Substitutions in a nanobody against a DUF86 domain-containing protein

The target, a DUF86 domain-containing protein from Nitrobacteraceae (possibly a single domain of it): MPGRDRHCRTARSGRCRPHPDGSCAVAVSRRSVLDWLNDIIAWGERLEGHLAGVSYEGFLNDPKTQDAAAKCAEAIGVAANELAKLDPTLEARFPELQLGLAYRARNKLSHGYYMVEQQIVWTTVTISIPQTVAAARRAKYLF

The starting nanobody (VHH): EVQLVESGGGVVQPGGSLRLSCVASRIISTDDLIAWYRQTPGNQRDWLATIQYSGAKHYADSVKGRFTVSRDNAKNTVYLQMNSLRPEDTALYYCRDIFDDYWGQGTLVTVSS

Folding the sequences together gives this model.
């Protein structure tokens, strides 16, 4: 009998598809478009929680909230870049996703050395990101 | 590299208006973020307004309701419309490409009676 792995033939956690020869192809586990959209929404909702009741002046004087907001914006930018790579047509269909903008904002936050201007962070997290999150919710209906 | 050139500064009386322009010499990214700043002698540059390629915009409280930022993407130009000018608006005005960190050379606005 060929050295066939019976465990592969019978089942794996939803990732194994049998071949006609009885072998089991292990699907490469990759994050889907829907997974990345859900990440954008989840980080956006976390950001909203961090900013609840926070004024602009309060934000400028609160390094803890600034750091939390920047982390959320960074995570959204990572997801935006992965989304753009995975489905290059998505932003054309949903321009308010602003995937390129979100990724450039993430790059500035990661590589801005010591000089990240909190006024620009505030614009990003209070105007740009809510638009991106709303667009991500609408785009989910395609998947 | 992109060069940004501001223009439209000048001398105006209190209550007057001016429109500044910021022209990019090269095509800027559709994912850009352009901002206006001003600087008085001996002080750091103050952020005034930000505008995205899409036209989405945000203002500092000190100029909200008096200043309007806008853009004409076909001309690679960003504008700052300044109304109800006050002597404290006297400054050197700069535009900046935030993500690529380019600054213009500035245009002077003087508000005096």
């Amino acid at each position: 009998m060929p050295g066939r792995d019976r465990h592969c033939r019978t089942a794996r956690s939803g990732r194994c598809r049998p071949h006609p020869d009885g072998s089991c192809a292990v699907a490469v586990s990759r994050r889907s478009v829907l997974d990345w959209l859900n990440d954008i929404i989840a980080w956006g909702e976390r950001l909203e929680g961090h900013l609840a009741g926070v004024s602009y002046e309060g934000f400028l004087n609160d390094p803890k909230t600034q750091d939390a907001a920047a982390k959320c914006a960074e995570a959204i930018g990572v997801a935006a870049n992965e989304l753009a790579k995975l489905d290059p047509t998505l932003e054309a269909r949903f321009p308010e996703l602003q995937l390129g903008l979100a990724y450039r904002a993430r790059n500035k936050l990661s590589h801005g050395y010591y000089m990240v201007e909190q006024q620009i962070v505030w614009t990003t997290v209070t105007i740009s990101i809510p638009q991106t999150v709303a667009a991500a919710r609408r785009a989910k209906y395609l998947f | 590299e992109v060069q940004l050139v501001e223009s439209g500064g000048g001398v105006v009386q209190p209550g007057g208006s001016l429109r500044l322009s910021c022209v990019a010499s090269r095509i800027i990214s559709t994912d850009d973020l352009i901002a206006w700043y001003r600087q008085t002698p001996g002080n750091q540059r103050d952020w005034l307004a930000t505008i995205q390629y899409s036209g989405a915009k945000h203002y500092a409280d000190s100029v909200k309701g008096r200043f309007t930022v806008s853009r004409d993407n076909a001309k690679n130009t960003v504008y700052l419309q300044m109304n109800s000018l006050r002597p404290e608006d006297t400054a050197l005005y700069y535009c900046r490409d935030i993500f690529d960190d380019y600054w213009g050379q500035g245009t002077l606005v003087t508000v005096s009676s």

The site was mostly helical. The nanobody's CDR1 and CDR3 met a target stretch containing L101 and the basic R104 and K108, while CDR2 and part of the framework lay mainly along target E117 to S128. All structures and binding effects described here were predicted by computation, and none was measured. Numbering is sequential along each chain, with no antibody scheme. Target residues are labelled as such, and all others belong to the nanobody. Each mutant was made from, and compared with, the best design so far, called the template.

The first mutant was L33->I/I98->V. L33 in CDR1 only grazed target I120, while I98 in CDR3 rested on it and made a backbone hydrogen bond to target K108. The modelled interaction stayed about the same, so the starting design remained the template. I33 packed against target L101, and V98 kept its packing but lost the backbone bond, so small gains and losses may have cancelled.

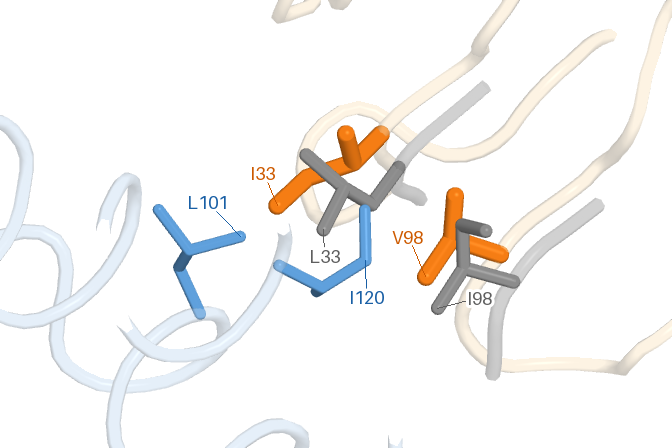
I98->V and L33->I beside target L101 and I120, with old side chains in gray, new ones in orange and target residues in blue. Throughout, dashed lines are the polar contacts of just the one model drawn; a bond that most other predictions lack is treated as absent in the text.

D31->E/L33->M changed CDR1 alone. D31 packed against target G100, L101 and R104, hydrogen-bonded to the backbone of target L101 and sat near the similarly charged target E91, whereas L33 had little contact. Predicted affinity was essentially unchanged, and the template stayed. The mutant could not be placed reliably, leaving no contacts to interpret.

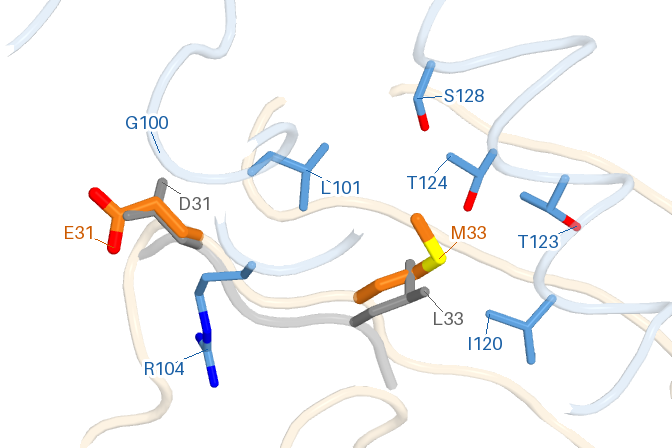
D31->E and L33->M with target G100, L101, R104, I120, T123, T124 and S128.

In T50->V/I98->L, the CDR2 threonine had only brushed target I120 and T123, and I98 had touched target K108 and I120. The pair was expected to leave affinity much as it was, and was not kept. V50 packed against target T123 and L98 preserved the isoleucine's contacts. CDR2 gained hydrogen bonds elsewhere, but S29 lost its bond to target R104. Position 98 appeared to tolerate several aliphatic shapes.

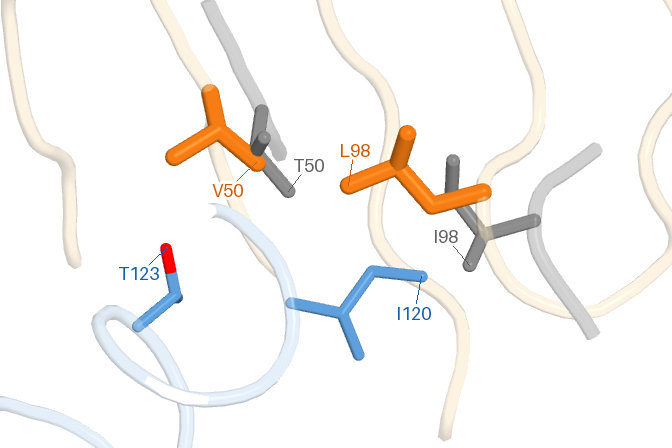
I98->L and T50->V with target I120 and T123.

S29->I/F99->W replaced a CDR1 serine hydrogen-bonded to target R104 and a CDR3 phenylalanine nestled against target L101, R104, A105 and K108. The modelled interaction got weaker, and the mutant was dropped. No dependable binding geometry emerged. Tryptophan may have been too bulky, but the change at 29 could also have been responsible.

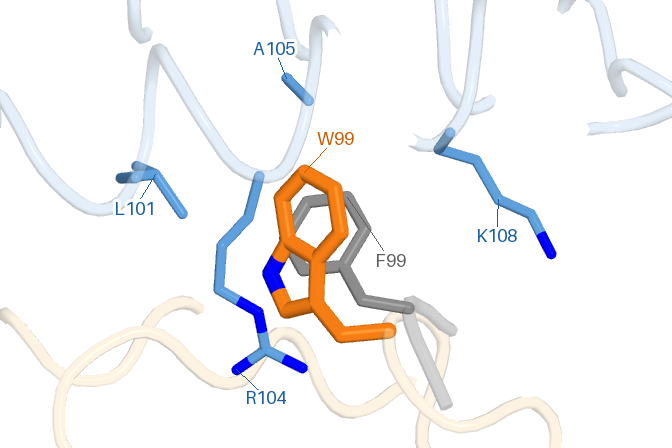
F99->W laid onto the earlier design's pose, with target L101, R104, A105 and K108.

D31->I removed the aspartate that bonded to the backbone of target L101 near target E91. This was expected to reduce affinity, so the template stood. The mutant's placement was uncertain, but a branched, hydrophobic side chain plausibly suited this partly polar spot poorly, even with the charge repulsion gone.

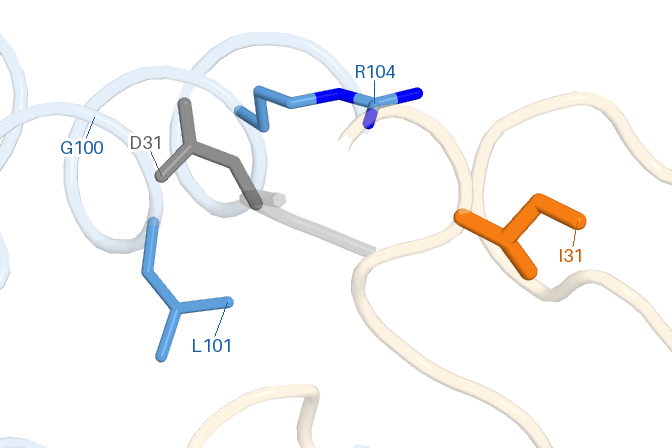
D31->I laid onto the earlier design's pose, with target G100, L101 and R104.

F99->K put lysine in place of the ring lying against target L101, R104, A105 and K108. Predicted binding weakened, and phenylalanine stayed. There was no trustworthy complex to inspect, though losing hydrophobic surface while adding positive charge beside target R104 and K108 was a likely cause.

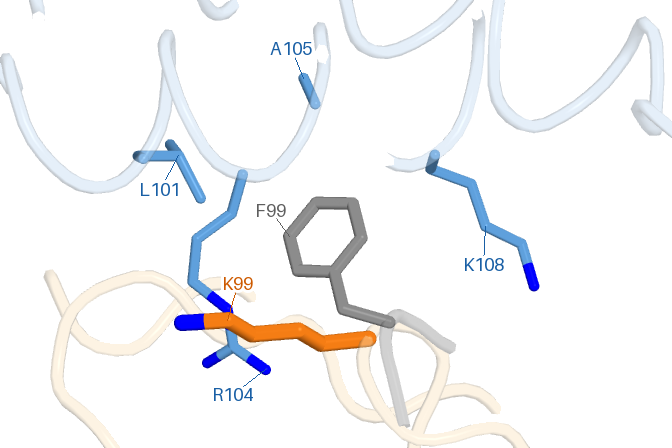
F99->K laid onto the earlier design's pose, with target L101, R104, A105 and K108.

D31->S/Q52->L changed the aspartate near target E91 and a CDR2 glutamine that touched target L101 and hydrogen-bonded to target S128. The modelled interaction got stronger, and this became the template. L52 packed against target I127 and S128, while S31 touched target G100 and made a backbone hydrogen bond to target R104. S29 lost its bond to that arginine, but D32 formed a salt bridge with it, and S54 and H58 bonded to target Q131 and T123, respectively. Better hydrophobic packing, less repulsion or these neighbouring contacts could each have helped.

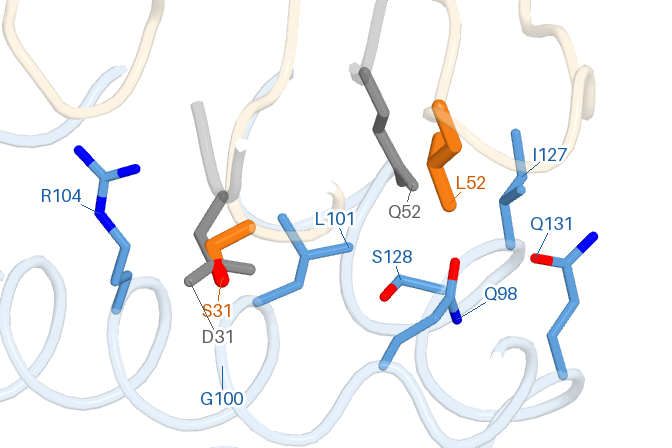
Q52->L and D31->S with target Q98, G100, L101, R104, I127, S128 and Q131.

D32->Q/R96->H altered residues in salt bridges, CDR1's D32 with target R104 and CDR3's R96 with target E117. R96 also lay near the positive target K108. A large reduction in affinity was expected, and neither substitution was kept. The binding geometry was unresolved. Losing the charge pairs was a plausible cause, though their separate roles could not be told apart.

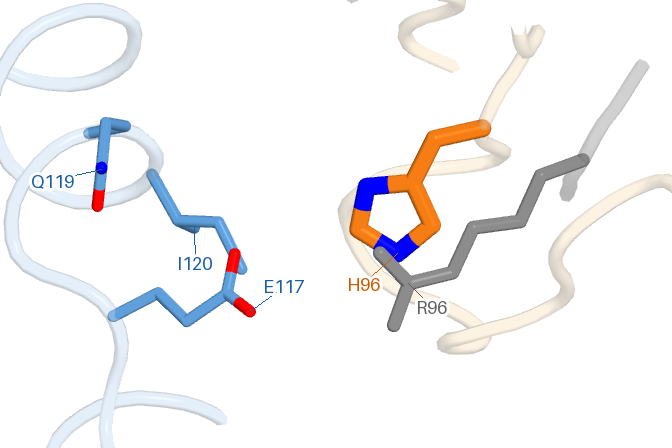
R96->H with target E117, Q119 and I120.

Next came S31->W/L33->M/R96->Y/F99->E. S31 had touched target G100 and R104, L33 had skimmed target L101, R96 had paired with target E117, and F99 had covered the patch around target A105. The modelled interaction became far weaker, and the template held. With no reliable complex, blame could not be assigned, although the lost salt bridge and a carboxylate in a packing position were reasonable suspects.

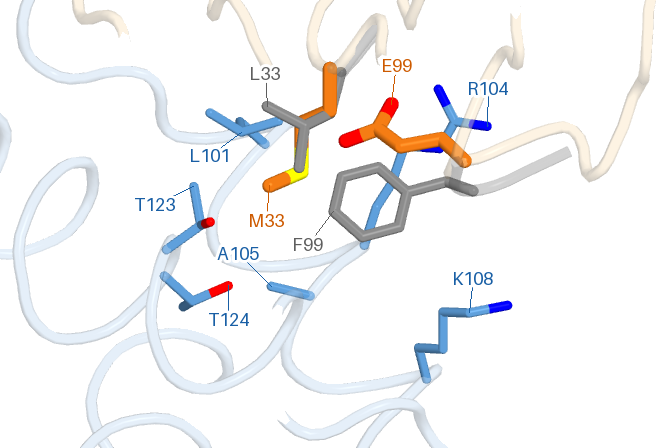
F99->E and L33->M laid onto the earlier design's pose, with target L101, R104, A105, K108, T123 and T124.

S31->P/L33->F/S54->G/I98->V replaced the serines bonded to target R104 and Q131, the leucine grazing target L101 and the isoleucine on target I120. Expected affinity fell, so the set was discarded. Its contacts could not be established. Proline and glycine may have disturbed the shapes of CDR1 and CDR2, but neither was tried alone.

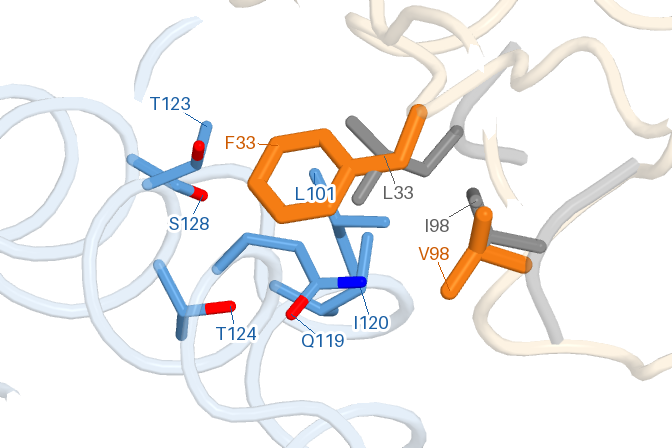
L33->F and I98->V with target L101, Q119, I120, T123, T124 and S128.

H58->N exchanged a CDR2 histidine that packed against target W122 and I127 and hydrogen-bonded to target T123. The substitution was expected to enhance affinity and was carried forward. N58 bonded to target T126 and still touched target I127. Framework W47 gained packing against target Y56 and W122, and T50 bonded to target T123. The smaller polar side chain probably let its neighbours settle closer to the helix.

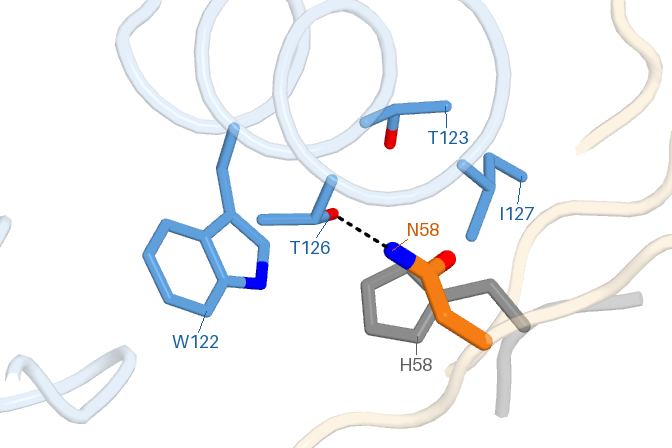
H58->N with target W122, T123, T126 and I127.

S54->N/K57->A involved the edge of CDR2, where S54 now only brushed target Q98 and Q131, and K57 hardly reached target I127. The modelled interaction strengthened, giving a new template. N54 hydrogen-bonded to target Q131, A57 stayed marginal, and L52 lost contact with target L101. Asparagine's longer reach may have helped, though removing the lysine could also have mattered.

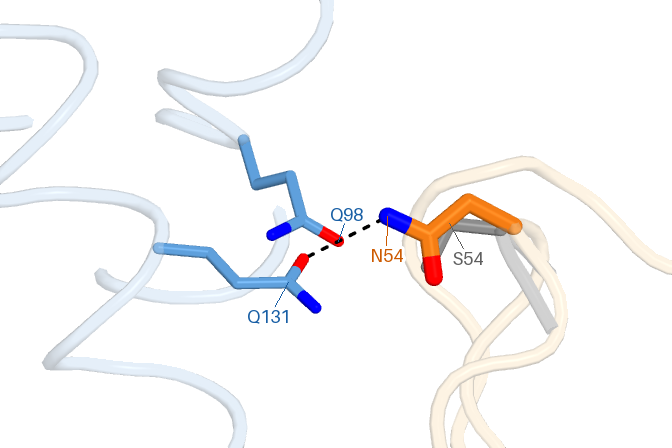
S54->N with target Q98 and Q131.

I28->F/T30->S/S31->D/I34->M reworked CDR1. I28 and I34 had no steady target contact, T30 skimmed target L101, and S31 made a backbone hydrogen bond to target R104. Predicted affinity rose, and all four substitutions entered the template. The restored D31 kept that bond, packed against target G100 and R104 and bonded to the backbone of target L101, despite nearby target E91. The other positions gained no contacts but might have shaped the loop, so aspartate could not take sole credit.

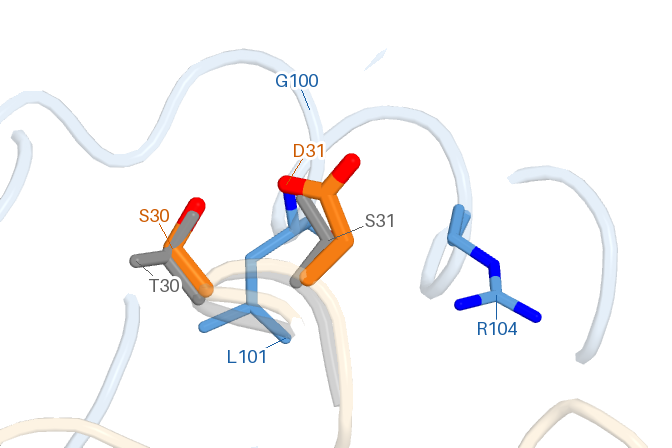
S31->D and T30->S with target G100, L101 and R104.

I98->D/F99->L changed the CDR3 isoleucine touching target K108 and I120 and the phenylalanine against target L101, R104, A105 and K108. Together they were expected to enhance affinity, and both were adopted. D98 kept the isoleucine's contacts, and L99 gave up only target L101, which L33 picked up. W47 and T50 gained packing, while the D32 salt bridge and the contacts of L33 and T50's hydrogen bond with target T123 were lost. A negative charge near target K108 may have been favorable, although no salt bridge appeared there.

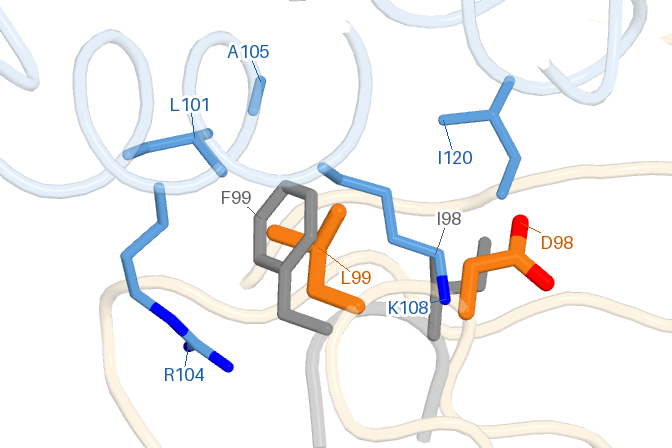
F99->L and I98->D with target L101, R104, A105, K108 and I120.

In L52->I/D98->Y, the leucine had been lying against target L101, I127 and S128, and the aspartate against target K108 and I120. The modelled interaction got much weaker, and the template was retained. I52 reached only target L101, while Y98 added packing against target K108. Framework Y37 shifted from target Q119 to target E117, and W47 lost target W122. Isoleucine's different branching or tyrosine's bulk and lack of charge may have unsettled the interface.

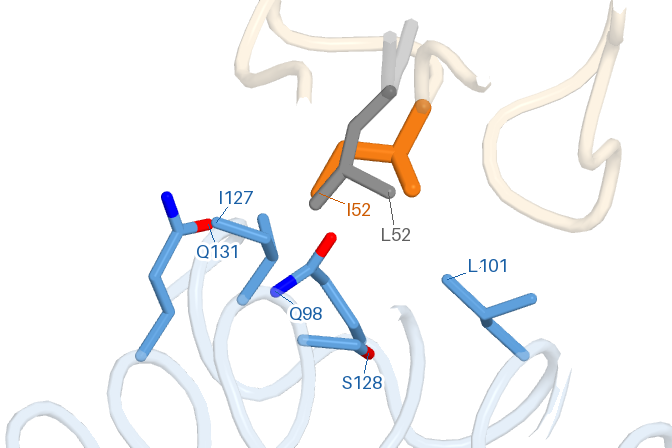
L52->I with target Q98, L101, I127, S128 and Q131.

D31->E lengthened the acid that touched target G100 and R104 and bonded to the backbone of target L101. No real change in affinity was expected, and aspartate stayed. E31 lost the bond to target L101 but added packing against target R104, apparently an even trade, and remained near target E91.

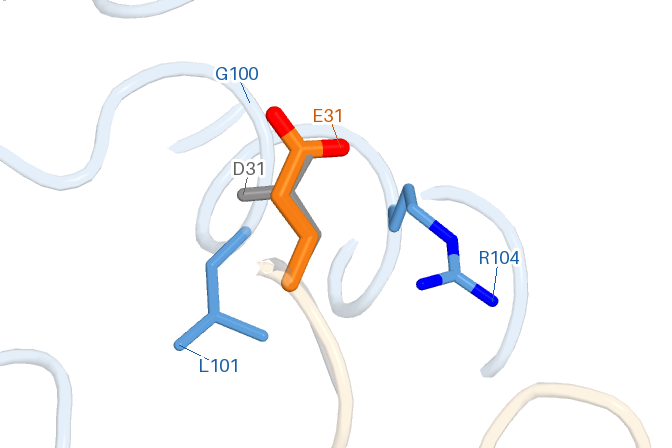
D31->E with target G100, L101 and R104.

D31->T/D98->V replaced the aspartate bonded to target L101 and the one contacting target K108 and I120. Predicted affinity dropped sharply, and the mutant was set aside. T31 traded the bond to target L101 for another to target R104, and V98 lost the backbone bond to target K108. Valine had lost that bond in an earlier mutant with little effect, so the missing negative charges or branching at 31 seemed likelier causes.

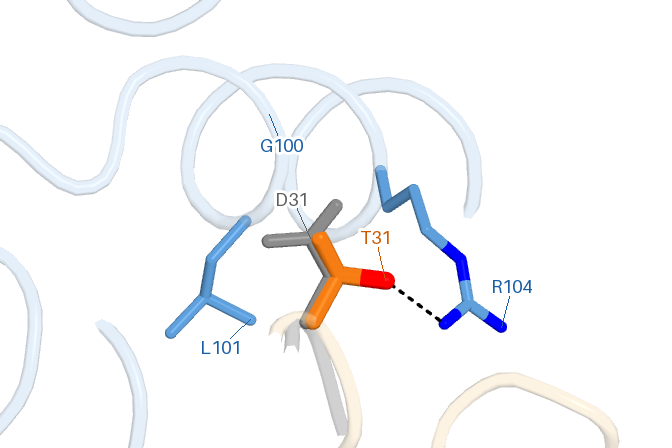
D31->T with target G100, L101 and R104.

S29->N/D31->A changed a serine that by now only grazed target R104 and the aspartate against target G100, L101 and R104. The modelled interaction held roughly steady, leaving the template in place. N29 remained peripheral, and A31 kept packing against target L101 and the backbone bond to target R104. Relief from repulsion by target E91 may have offset the lost side-chain hydrogen bond.

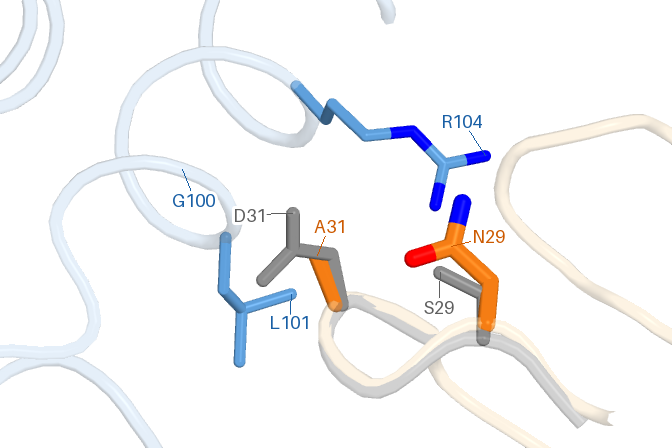
D31->A and S29->N with target G100, L101 and R104.

The best design overall was the template produced by I98->D/F99->L, with a confidently predicted interface and a modelled interaction far stronger than the starting one. Its net substitutions were I28->F/T30->S/I34->M/Q52->L/S54->N/K57->A/H58->N/I98->D/F99->L.

Its sequence: EVQLVESGGGVVQPGGSLRLSCVASRIFSSDDLMAWYRQTPGNQRDWLATILYNGAANYADSVKGRFTVSRDNAKNTVYLQMNSLRPEDTALYYCRDDLDDYWGQGTLVTVSS

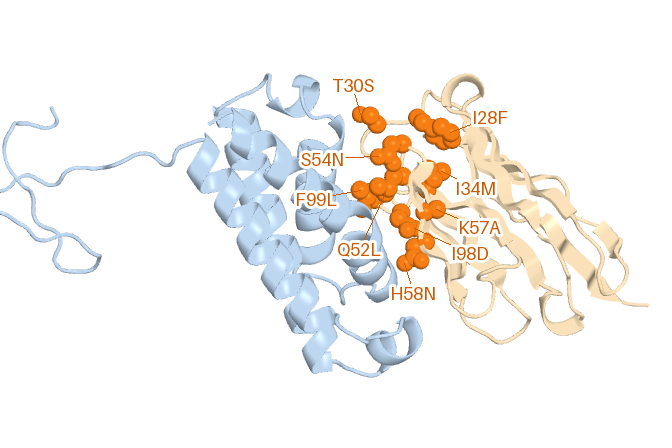
The whole final complex, with the target in pale blue, the nanobody in pale orange and side chains that differ from the start as orange spheres.

Taken together, the predictions favored hydrophobic packing bordered by compact polar residues. Along the target helix from Q119 to Q131, framework Y37 and W47 and CDR2's T50 and L52 supplied the packing, while asparagines at 54 and 58 bonded to target Q131 and T126. H58->N was the only gain traced to a single substitution. In CDR3, the favored arrangement was R96 paired with target E117, D100 paired with target R104, and aspartate at 98 together with a hydrophobic leucine at 99 against target R104, A105 and K108. Position 31 accepted aspartate, glutamate, serine or alanine in the contexts tried.

The predictions argued against isoleucine at 31 and lysine at 99. On weaker evidence, from combined substitutions, they also discouraged replacing R96, putting tryptophan or glutamate at 99, changing L52 to isoleucine, and exchanging D98 for tyrosine or valine once L99 was in place.